User: My target is a DUF1805 domain-containing protein, possibly just one domain of it. The binder is a nanobody of 117 residues.
Target sequence: MVVYVSLSIIVVKLIKQEGKKFFGIKVDLGNAPLLIIKGESGYVMCGYLNINVAEKLGDIAAMVRGVKTIDEILDKEIYAVTSKAKELGIREGMKVHEILKLL
Starting nanobody sequence: QVQLQESGGGLVQPGGSLRLSCAASGSLSSLSSIGWYRQAPGKQRELVAAINSYGTPFYADSVKGRFTISRDNAKNTVYLQMNSLKPEDTAVYYCTAYSASDGQDYWGQGTQVTVSS

Structure prediction before any mutation:
């Protein structure tokens, strides 16, 4: 497993689950971090990103809120989803770790 | 267009059981996500359980071990078996499905479940 630890501004963490790789990304923006978990086909976003834009772009995306670390994302309930994520069976109220394999 | 019809709600004592049914017009295999949400008075709607097109179930933590979701494609019906019911389970239960062919969510009208002594 390769883990990238940059100086205080950007962190990338490798997450392995069920034979798939995901990248947790944290960017320190000052008041709160920008947080993403990126998979091969889709991603989990934090509240800094716009779910309506992701919808228009046809992204496979799910949104969480109230997170400050990459690891916190995994246990968070999904607050919003794009249409493409719904096609995969991802819905509001599911926890990120339960649907990560679909991304 | 898909229509969803819930049945099986009612009044039950704590510790009791109910089975909810959601009958879909058309084939369940054309629906990518089928689930149950519930809403109690004054509260936000919350996920109860869902089942994807591969048959993989998902459950809210509050119902794990007590509720079981299943699907019968031959009858175009999704079931929610609710055991060990608690007063906190009192809500209107809504069946919902997403159709990729239409790009739309579909919702049933809801069925009331009341758990009270």
């Amino acid at each position: 497993m390769v883990v990238y630890v940059s100086l205080s501004i950007i962190v990338v963490k490798l997450i392995k689950q069920e034979g798939k790789k995901f990248f947790g990304i944290k960017v320190d923006l000052g008041n709160a971090p920008l947080l993403i978990i990126k998979g091969e086909s889709g991603y989990v976003m934090c509240g800094y990103l716009n779910i309506n834009v992701a919808e228009k772009l046809g992204d496979i995306a799910a949104m969480v809120r109230g997170v400050k670390t990459i690891d916190e994302i995994l246990d968070k309930e999904i607050y919003a989803v794009t249409s493409k994520a719904k096609e995969l069976g991802i819905r509001e109220g599911m926890k990120v770790h339960e649907i990560l394999k679909l991304l | 267009q898909v229509q969803l019809q819930e049945s099986g709600g009612g009044l039950v004592q704590p510790g009791g059981s109910l089975r909810l049914s959601c009958a879909a017009s058309g084939s369940l295999s054309s629906l990518s996500s089928i689930g149950w949400y519930r809403q109690a008075p004054g509260k936000q709607r919350e996920l109860v359980a869902a089942i994807n097109s591969y048959g993989t179930p998902f459950y809210a933590d509050s119902v794990k071990g007590r509720f079981t979701i299943s699907r019968d494609n031959a009858k175009n019906t999704v079931y929610l078996q609710m055991n060990s019911l608690k007063p906190e389970d009192t809500a209107v239960y809504y069946c919902t499905a997403y159709s990729a062919s239409d790009g739309q969510d579909y919702w049933g009208q809801g069925t009331q479940v009341t758990v009270s002594s």
Which part of the target is in play?

Expert: A charged patch where helices meet loops. The helices supply Ser83, Lys86, Glu87, Leu88, Glu98, Ile99, Lys101 and Leu102; the loops supply Arg65, Gly89 and Arg91 to Lys95. In the starting model, the nanobody's Asp105 (CDR3) forms salt bridges with target Lys86 and Arg91, its Ser32 and Ser33 (CDR1) hydrogen-bond near the same spot, and its Phe58 (CDR2) rests against Met94, Glu98 and Ile99. Numbers simply count along each chain, not by an antibody scheme. Structures and the direction of every binding change here are computed, and no measurement confirms them.

User: Round 1 pairs p.Ser33Asn in CDR1 with p.Thr56Ile in CDR2. Is the variant predicted to be affinity-enhancing, affinity-reducing or neutral?

Expert: Affinity-reducing, by a large predicted margin, so the parent sequence stays. Ser33 hydrogen-bonds to target Arg91, and Thr56 only grazes Lys101. The model finds no reliable placement for the variant, so the new contacts can't be read. Ile56 swaps a polar side chain for a greasy one beside a lysine, a possible cause, but the pair doesn't separate the two substitutions.

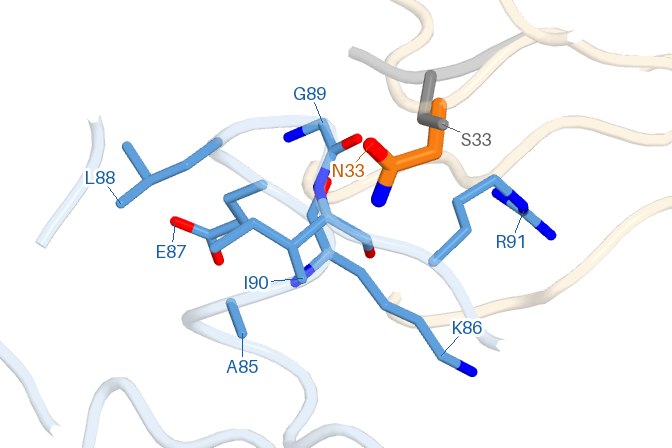
Close-up of p.Ser33Asn laid onto the earlier design's pose, with the old side chain gray, the new one orange, and target residues including Lys86, Gly89 and Arg91 blue. Here and below, any dashes link polar atoms that lie close in one sampled model; the text goes by what most predictions agree on, which may be fewer bonds.

User: Round 2 makes p.Pro57Thr and p.Phe58Tyr, neighbors in CDR2. If I want tighter binding, is this one worth synthesizing?

Expert: Yes, likely: binding is predicted to improve, and both substitutions enter the parent sequence. Tyr58 stays against target Met94 and Glu98, gives up Ile99, and hydrogen-bonds to the backbone of Lys95. Tyrosine's hydroxyl, which phenylalanine lacks, plausibly helps. Residue 57 has no lasting contact before or after, though its share remains untested. Elsewhere, Ser33 adds a backbone hydrogen bond to Arg91 and Asn52 bonds to the backbone of Leu88, while Ser32 and Thr96 lose their hydrogen bonds to Lys86 and Arg91.

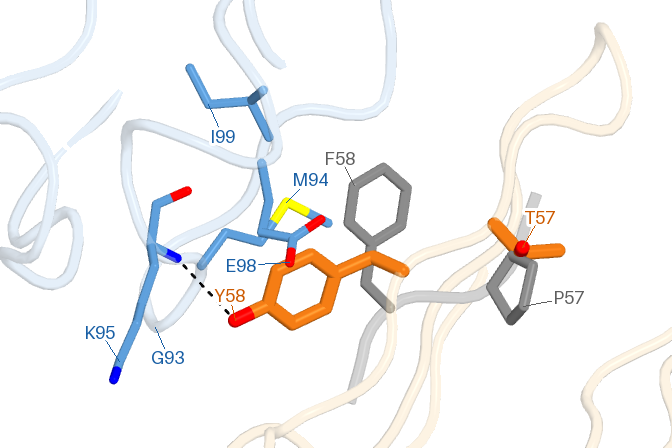
Close-up of p.Pro57Thr and p.Phe58Tyr near target Met94, Lys95, Glu98 and Ile99.

User: Round 3 is p.Ser32Thr with p.Ser33Pro, side by side in CDR1. Is it predicted to raise binding?

Expert: It isn't; predicted binding drops, and the parent sequence is kept. Thr32 still lies against target Glu87, as Ser32 does. At 33, the serine's two hydrogen bonds to Arg91, one from its backbone and one from its side chain, both vanish, leaving proline merely touching Gly89 and Arg91. Losing that polar link is the likelier reason, though the substitutions come together.

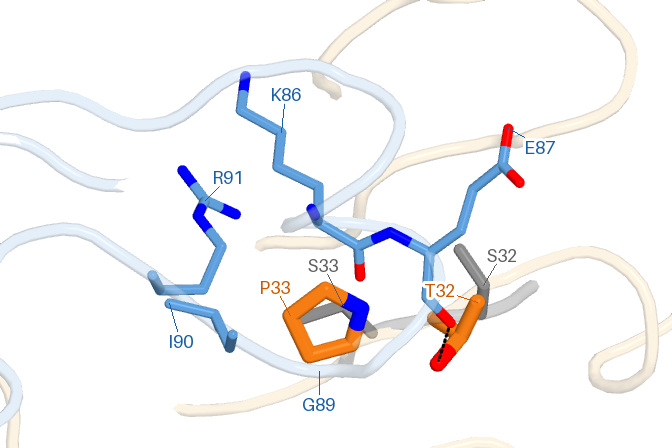
Close-up of p.Ser32Thr and p.Ser33Pro near target Glu87, Gly89 and Arg91.

User: Round 4 combines p.Ser32Asn in CDR1 with p.Tyr98Leu in CDR3. Is predicted binding gained or reduced?

Expert: Reduced, and heavily, according to the prediction. The parent sequence is unchanged. There, Ser32 sits against target Glu87, and Tyr98 against Ser83 and Lys86. The variant has no dependable modelled pose, so the contacts don't show which substitution does the harm, or how.

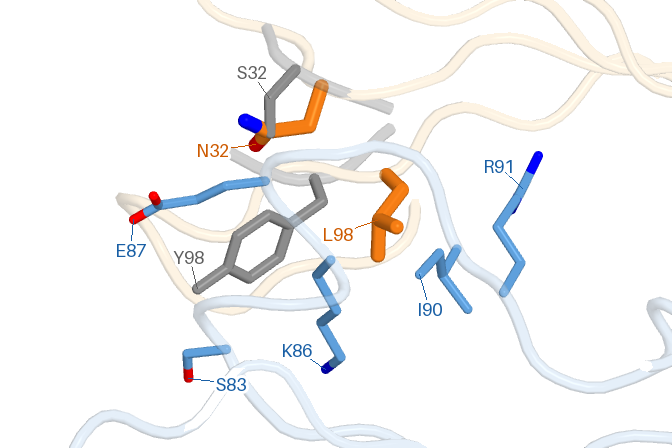
Close-up of p.Ser32Asn and p.Tyr98Leu near target Ser83, Lys86, Glu87 and Arg91.

User: Round 5 stays in CDR1, with p.Ser32Ala and p.Ser33Asn. What is the predicted verdict: tighter, looser or the same?

Expert: About the same, so the parent sequence carries on. Ala32 keeps the contact with target Glu87; Ser32 makes no hydrogen bond in this parent, so removing its hydroxyl plausibly costs little. Asn33 keeps both bonds to Arg91, and its side chain adds hydrogen bonds to the backbone of Lys86 and Ile90. Those extra bonds bring no predicted gain.

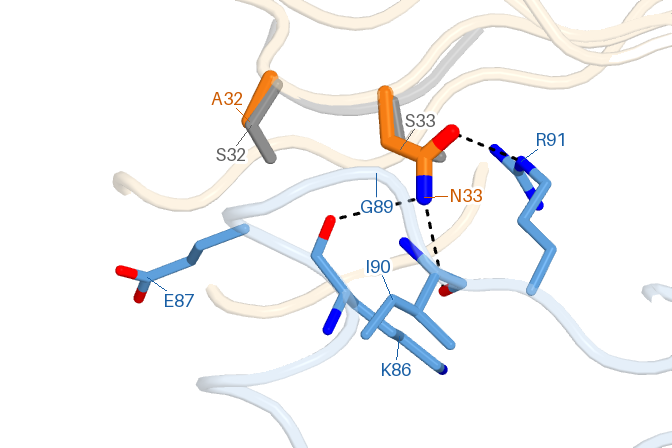
Close-up of p.Ser32Ala and p.Ser33Asn near target Lys86, Glu87, Gly89, Ile90 and Arg91.

User: Round 6 is p.Ser33Ala in CDR1 plus p.Thr96Asp in CDR3. Is recognition of the target predicted to be compromised?

Expert: Yes, severely, in the prediction, and the parent sequence holds. Ser33 hydrogen-bonds to target Arg91, which Thr96 just brushes. Ala33 has no hydroxyl to offer, but Asp96 would put a negative charge near a positive arginine, which should attract. With no trustworthy pose for the variant, the loss remains unexplained.

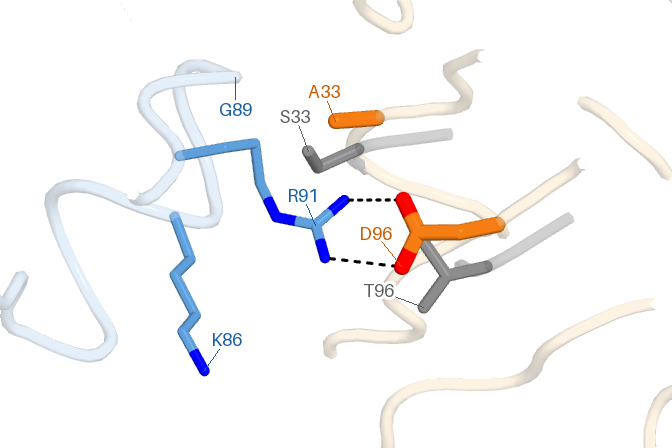
Close-up of p.Ser33Ala and p.Thr96Asp near target Lys86, Gly89 and Arg91.

User: Round 7 tries p.Ser33Asn alone. How is it classified: affinity-enhancing, affinity-reducing or neutral?

Expert: Neutral, as predicted; the parent sequence stays. Asn33 again keeps the bonds to target Arg91, adds side-chain hydrogen bonds to the backbone of Lys86 and Ile90, and touches Lys86 and Gly89. This isolates the substitution: a slightly larger polar side chain fits here without helping. It also shifts suspicion for round 1 toward Ile56, cautiously, because that parent had a different CDR2.

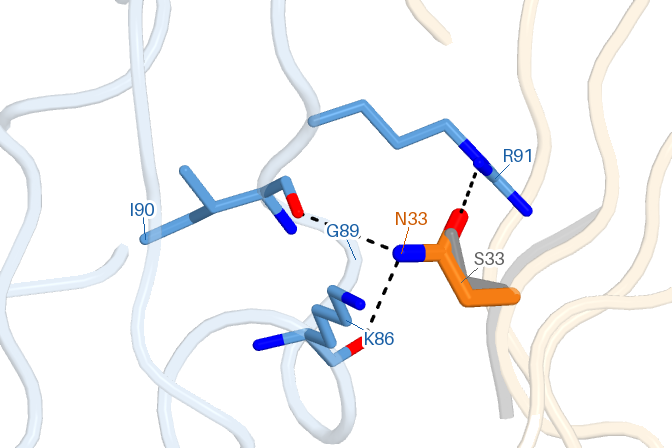
Close-up of p.Ser33Asn near target Lys86, Gly89, Ile90 and Arg91.

User: Round 8 joins p.Ser33Gly in CDR1 to p.Thr56Ser in CDR2. Is it worth synthesizing for tighter binding?

Expert: Probably not; predicted binding looks unchanged, and the parent sequence remains. Gly33 loses the side-chain hydrogen bond to target Arg91 but keeps the backbone one. Ser56 stays at the edge of Lys101, much like threonine. Meanwhile Ser32 regains a hydrogen bond to the backbone of Lys86, and Thr96 one to Arg91, which may offset the missing hydroxyl.

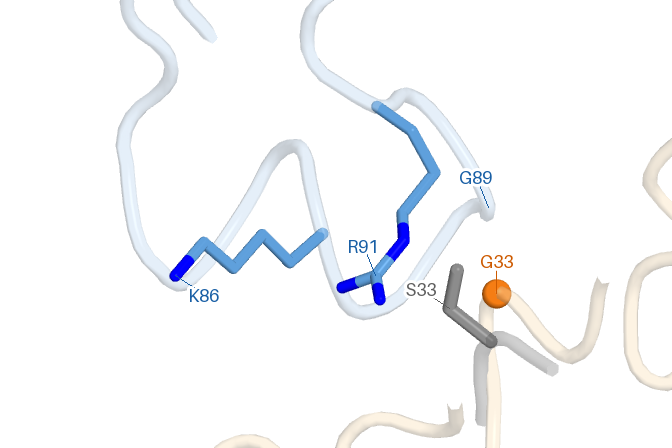
Close-up of p.Ser33Gly near target Lys86, Gly89 and Arg91.

User: Round 9 is p.Ser32Pro in CDR1 with p.Asp105His in CDR3. Is binding predicted to rise?

Expert: No, it is predicted to fall sharply, so the parent sequence is retained. Asp105 holds salt bridges to both Lys86 and Arg91 of the target. Histidine carries no negative charge to replace them, a probable cause of the loss. Ser32, which rests on Glu87, changes too, and proline's part can't be judged without a reliable pose.

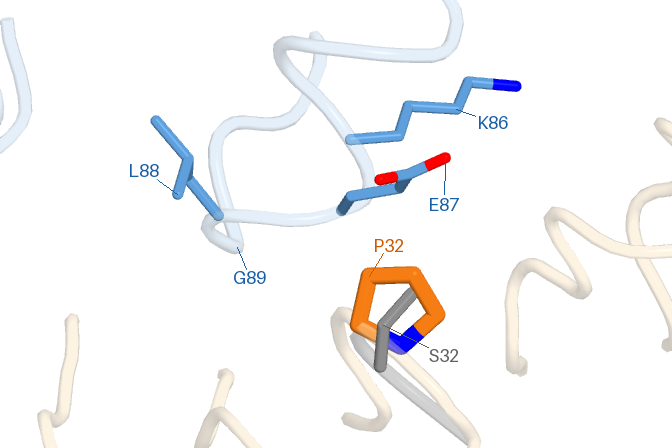
Close-up of p.Ser32Pro laid onto the earlier design's pose, near target Lys86, Glu87, Leu88 and Gly89.

User: Round 10 is a single substitution, p.Ile34Pro, at the end of CDR1. Is predicted binding gained or reduced?

Expert: Neither; it is predicted to be unchanged, and the parent sequence stands. Residue 34 has no lasting contact with the target in either version. Next door, Ser33 settles against Gly89 and Arg91 but loses a hydrogen bond to Arg91, a trade that may roughly balance. The prediction concerns binding and doesn't show that the nanobody would fold equally well.

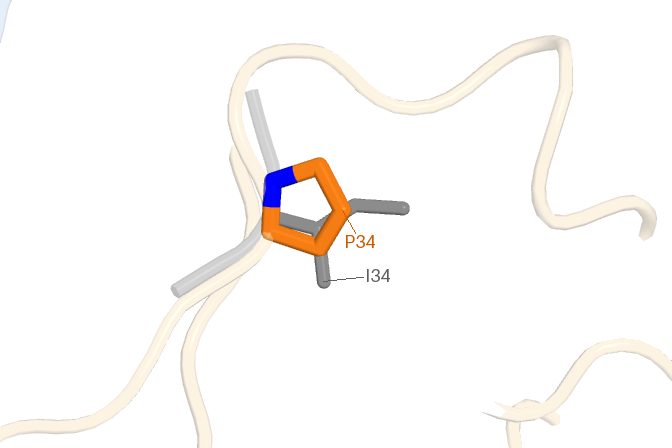
Close-up of p.Ile34Pro, with no target residue close enough to be drawn.

User: Round 11 pairs p.Ser32Gly in CDR1 with p.Tyr98Ser in CDR3. Tighter, looser or the same?

Expert: Much looser, by prediction; the parent sequence keeps its place. Ser32 lies against target Glu87, and Tyr98 against Ser83 and Lys86. Both replacements are smaller, so some contact may be lost, but the variant's pose is too uncertain to confirm that or to divide the blame.

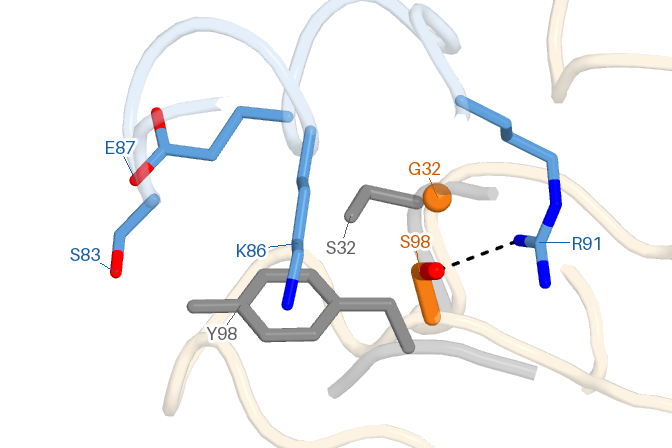
Close-up of p.Ser32Gly and p.Tyr98Ser near target Ser83, Lys86, Glu87 and Arg91.

User: Round 12 is p.Tyr54Arg alone, in CDR2. Does it compromise predicted recognition?

Expert: No, recognition is predicted to improve, and Arg54 joins the parent sequence. The contacts don't explain why: neither Tyr54 nor Arg54 keeps a steady hold on any target residue. The credit does belong to this substitution, since nothing else changes.

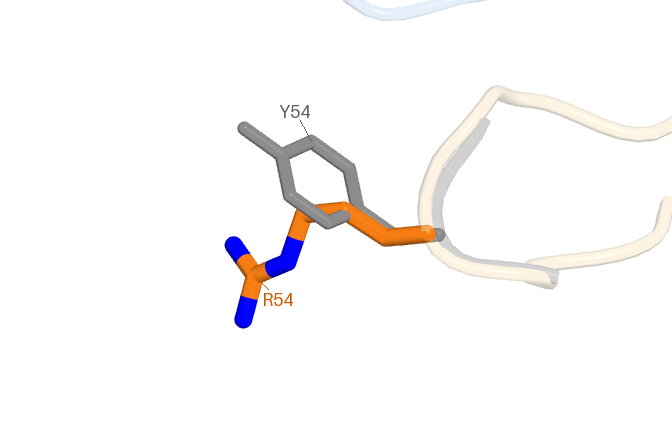
Close-up of p.Tyr54Arg, with no target residue close enough to be drawn.

User: Round 13 changes CDR3 twice, with p.Tyr98Ala and p.Asp105Glu. Affinity-enhancing, affinity-reducing or neutral?

Expert: Affinity-enhancing, the model predicts, and both substitutions are carried forward in the parent sequence. Ala98 gives up tyrosine's contacts with target Ser83 and Lys86, hydrogen bond included, and lies against Arg91 instead. Glu105 keeps the salt bridges to Lys86 and Arg91 and also touches Lys86; its longer acidic side chain may suit this basic pair. Ser32 regains its bond to the Lys86 backbone, and Tyr58 reaches Ile99 but loses its bond to the Lys95 backbone. The gain belongs to the pair, not to either half.

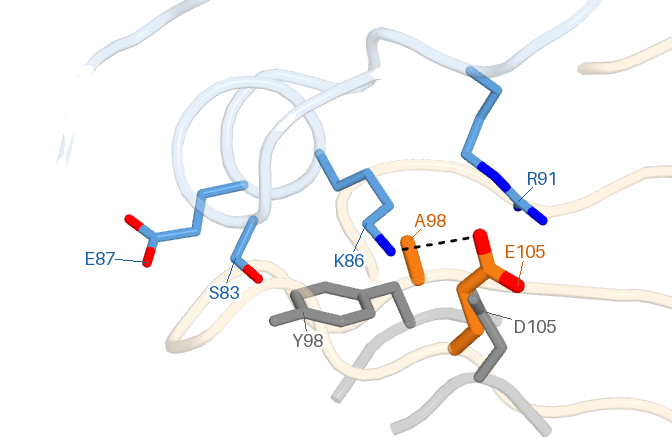
Close-up of p.Tyr98Ala and p.Asp105Glu near target Ser83, Lys86, Glu87 and Arg91.

User: Round 14 keeps to CDR3, with p.Ala97Glu and p.Ala100Arg. Would it be worth synthesizing for tighter binding?

Expert: No, it probably binds much worse, by prediction, and the parent sequence stays put. Ala97 sits at the margin of target Arg91, and Ala100 at that of Glu87. Each new charge is opposite to its neighbor's, so simple attraction would not foresee a loss. Bulk is a more plausible culprit, as two small side chains become long ones, but no firm pose supports it.

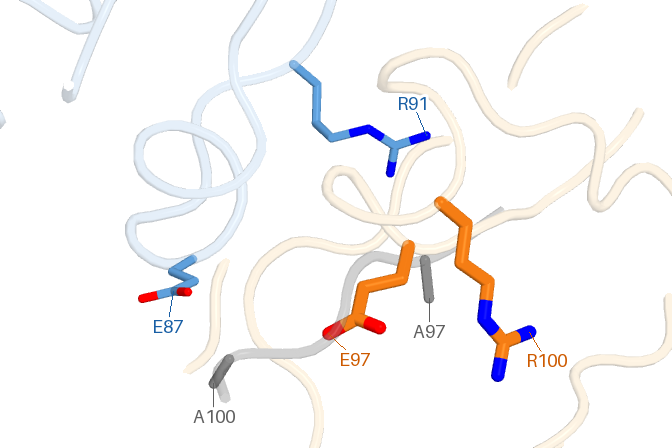
Close-up of p.Ala97Glu and p.Ala100Arg laid onto the earlier design's pose, near target Glu87 and Arg91.

User: Round 15 is p.Ala98Phe with p.Gln104Tyr, both in CDR3. Does it raise predicted binding?

Expert: It doesn't; binding is predicted to drop a great deal, and the parent sequence survives. Phe98 leaves target Arg91 and spreads over Ser83, Lys86 and Glu87, while residue 104 has no steady contact either way. Ser32 loses its bond to the Lys86 backbone, and Tyr58 its contact with Ile99, yet Tyr58 regains its bond to the Lys95 backbone and Lys64 forms a salt bridge with Glu98. This mixed picture doesn't account for so large a loss.

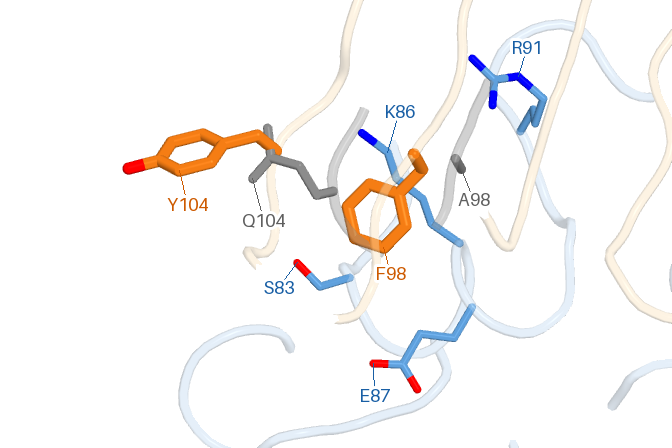
Close-up of p.Ala98Phe and p.Gln104Tyr near target Ser83, Lys86, Glu87 and Arg91.

User: Round 16 takes p.Ser33Lys in CDR1 and p.Thr96Ile in CDR3. Is predicted binding gained or reduced?

Expert: Reduced, with a large predicted loss; the parent sequence is untouched. Ser33 and Thr96 both hydrogen-bond to target Arg91. Lys33 would bring a positive charge toward that arginine, so repulsion is a likely factor. Ile96 also cannot make a side-chain hydrogen bond, and the two effects aren't separated.

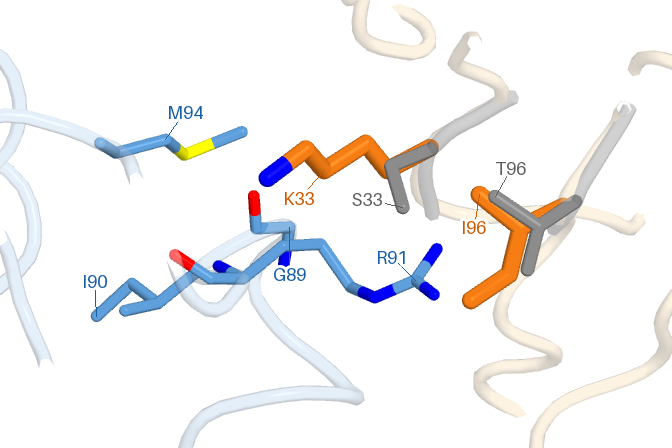
Close-up of p.Ser33Lys and p.Thr96Ile laid onto the earlier design's pose, near target Gly89, Ile90, Arg91 and Met94.

User: Round 17 is p.Ser32Leu in CDR1 with p.Ser99Arg in CDR3. What is the predicted verdict: tighter, looser or the same?

Expert: Looser, and by a wide predicted margin, so the parent sequence persists. Ser32 now hydrogen-bonds to the backbone of target Lys86 and touches Glu87; leucine has no polar group to keep that bond, which may contribute. Ser99 only skims Lys86 and Glu87, and the effect of Arg99 there can't be told apart.

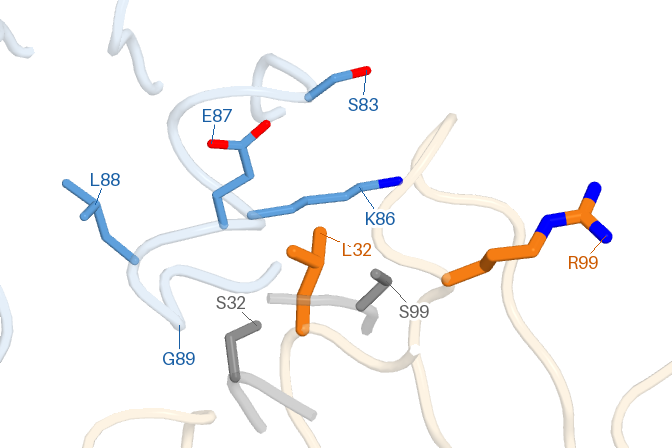
Close-up of p.Ser32Leu and p.Ser99Arg near target Ser83, Lys86, Glu87 and Gly89.

User: Round 18 pairs p.Ser32Ala in CDR1 with p.Glu105Arg in CDR3. Is recognition predicted to suffer?

Expert: Yes, badly, on the prediction, and the parent sequence stays as it is. Glu105 forms salt bridges with target Lys86 and Arg91. Arginine reverses the charge, so attraction probably becomes repulsion. Ala32 also forfeits the serine's bond to the Lys86 backbone, but alanine was tolerated in round 5, where that bond was already absent, so the charge reversal is the stronger suspect.

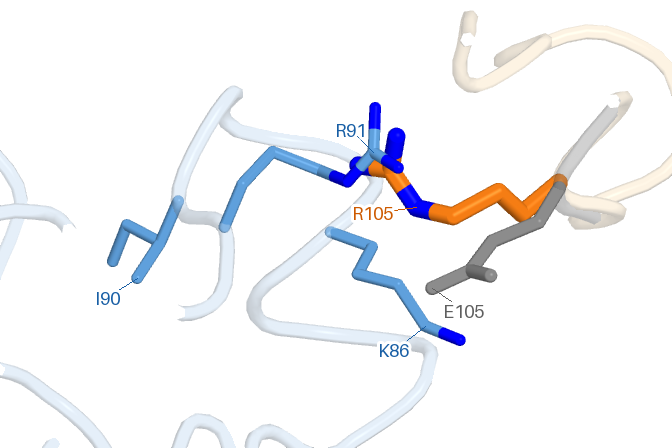
Close-up of p.Glu105Arg laid onto the earlier design's pose, near target Lys86, Ile90 and Arg91.

User: Which design stands at the end, and what does this target want from a binder?

Expert: The best design is the parent sequence from round 13, carrying Arg54, Thr57, Tyr58, Ala98 and Glu105. It is predicted to bind far better than the start.
Final nanobody sequence: QVQLQESGGGLVQPGGSLRLSCAASGSLSSLSSIGWYRQAPGKQRELVAAINSRGTTYYADSVKGRFTISRDNAKNTVYLQMNSLKPEDTAVYYCTAASASDGQEYWGQGTQVTVSS

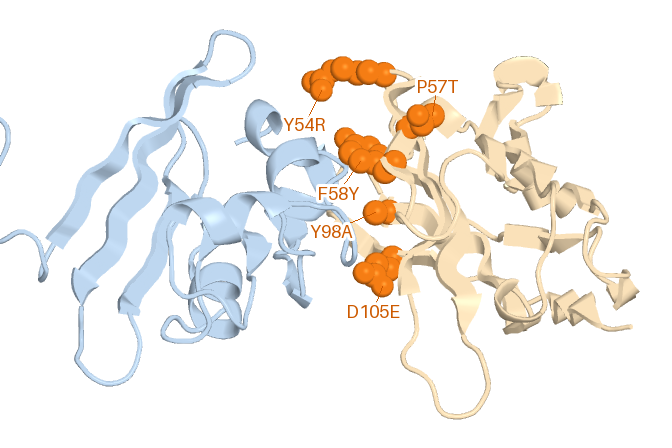
The whole final complex, target pale blue and binder pale orange, with the side chains that differ from the start as orange spheres.

User: And the lessons, position by position?

Expert: The predictions favor an acid at 105, facing target Lys86 and Arg91. Glutamate is in the best design, though it arrived with Ala98, while histidine and arginine appear only in pairs with large losses. At 58, they favor tyrosine, an aromatic ring with a hydroxyl, against Met94, Glu98 and Ile99, with the caveat that Thr57 came with it.

Position 33 suits a small polar residue near Arg91. Asparagine alone is neutral, and glycine passes alongside Ser56; proline and lysine are best avoided, though each was tested in a pair. Serine is the safe choice at 32, where alanine is tolerated in one setting and every other replacement sits in a losing pair.

In CDR3, keep Thr96, which hydrogen-bonds to Arg91, and keep 97 and 100 small. Alanine at 98 works with Glu105, while leucine, serine and phenylalanine all came in losing pairs. Arg54 helps for reasons the contacts don't reveal. The framework residues Tyr37 and Arg45, which meet Glu92, Leu47, beside Gly93 and Met94, and Asp61, paired with Lys95, were never varied, so leaving them alone is the cautious course. Above all, avoid adding positive charge toward Lys86 and Arg91.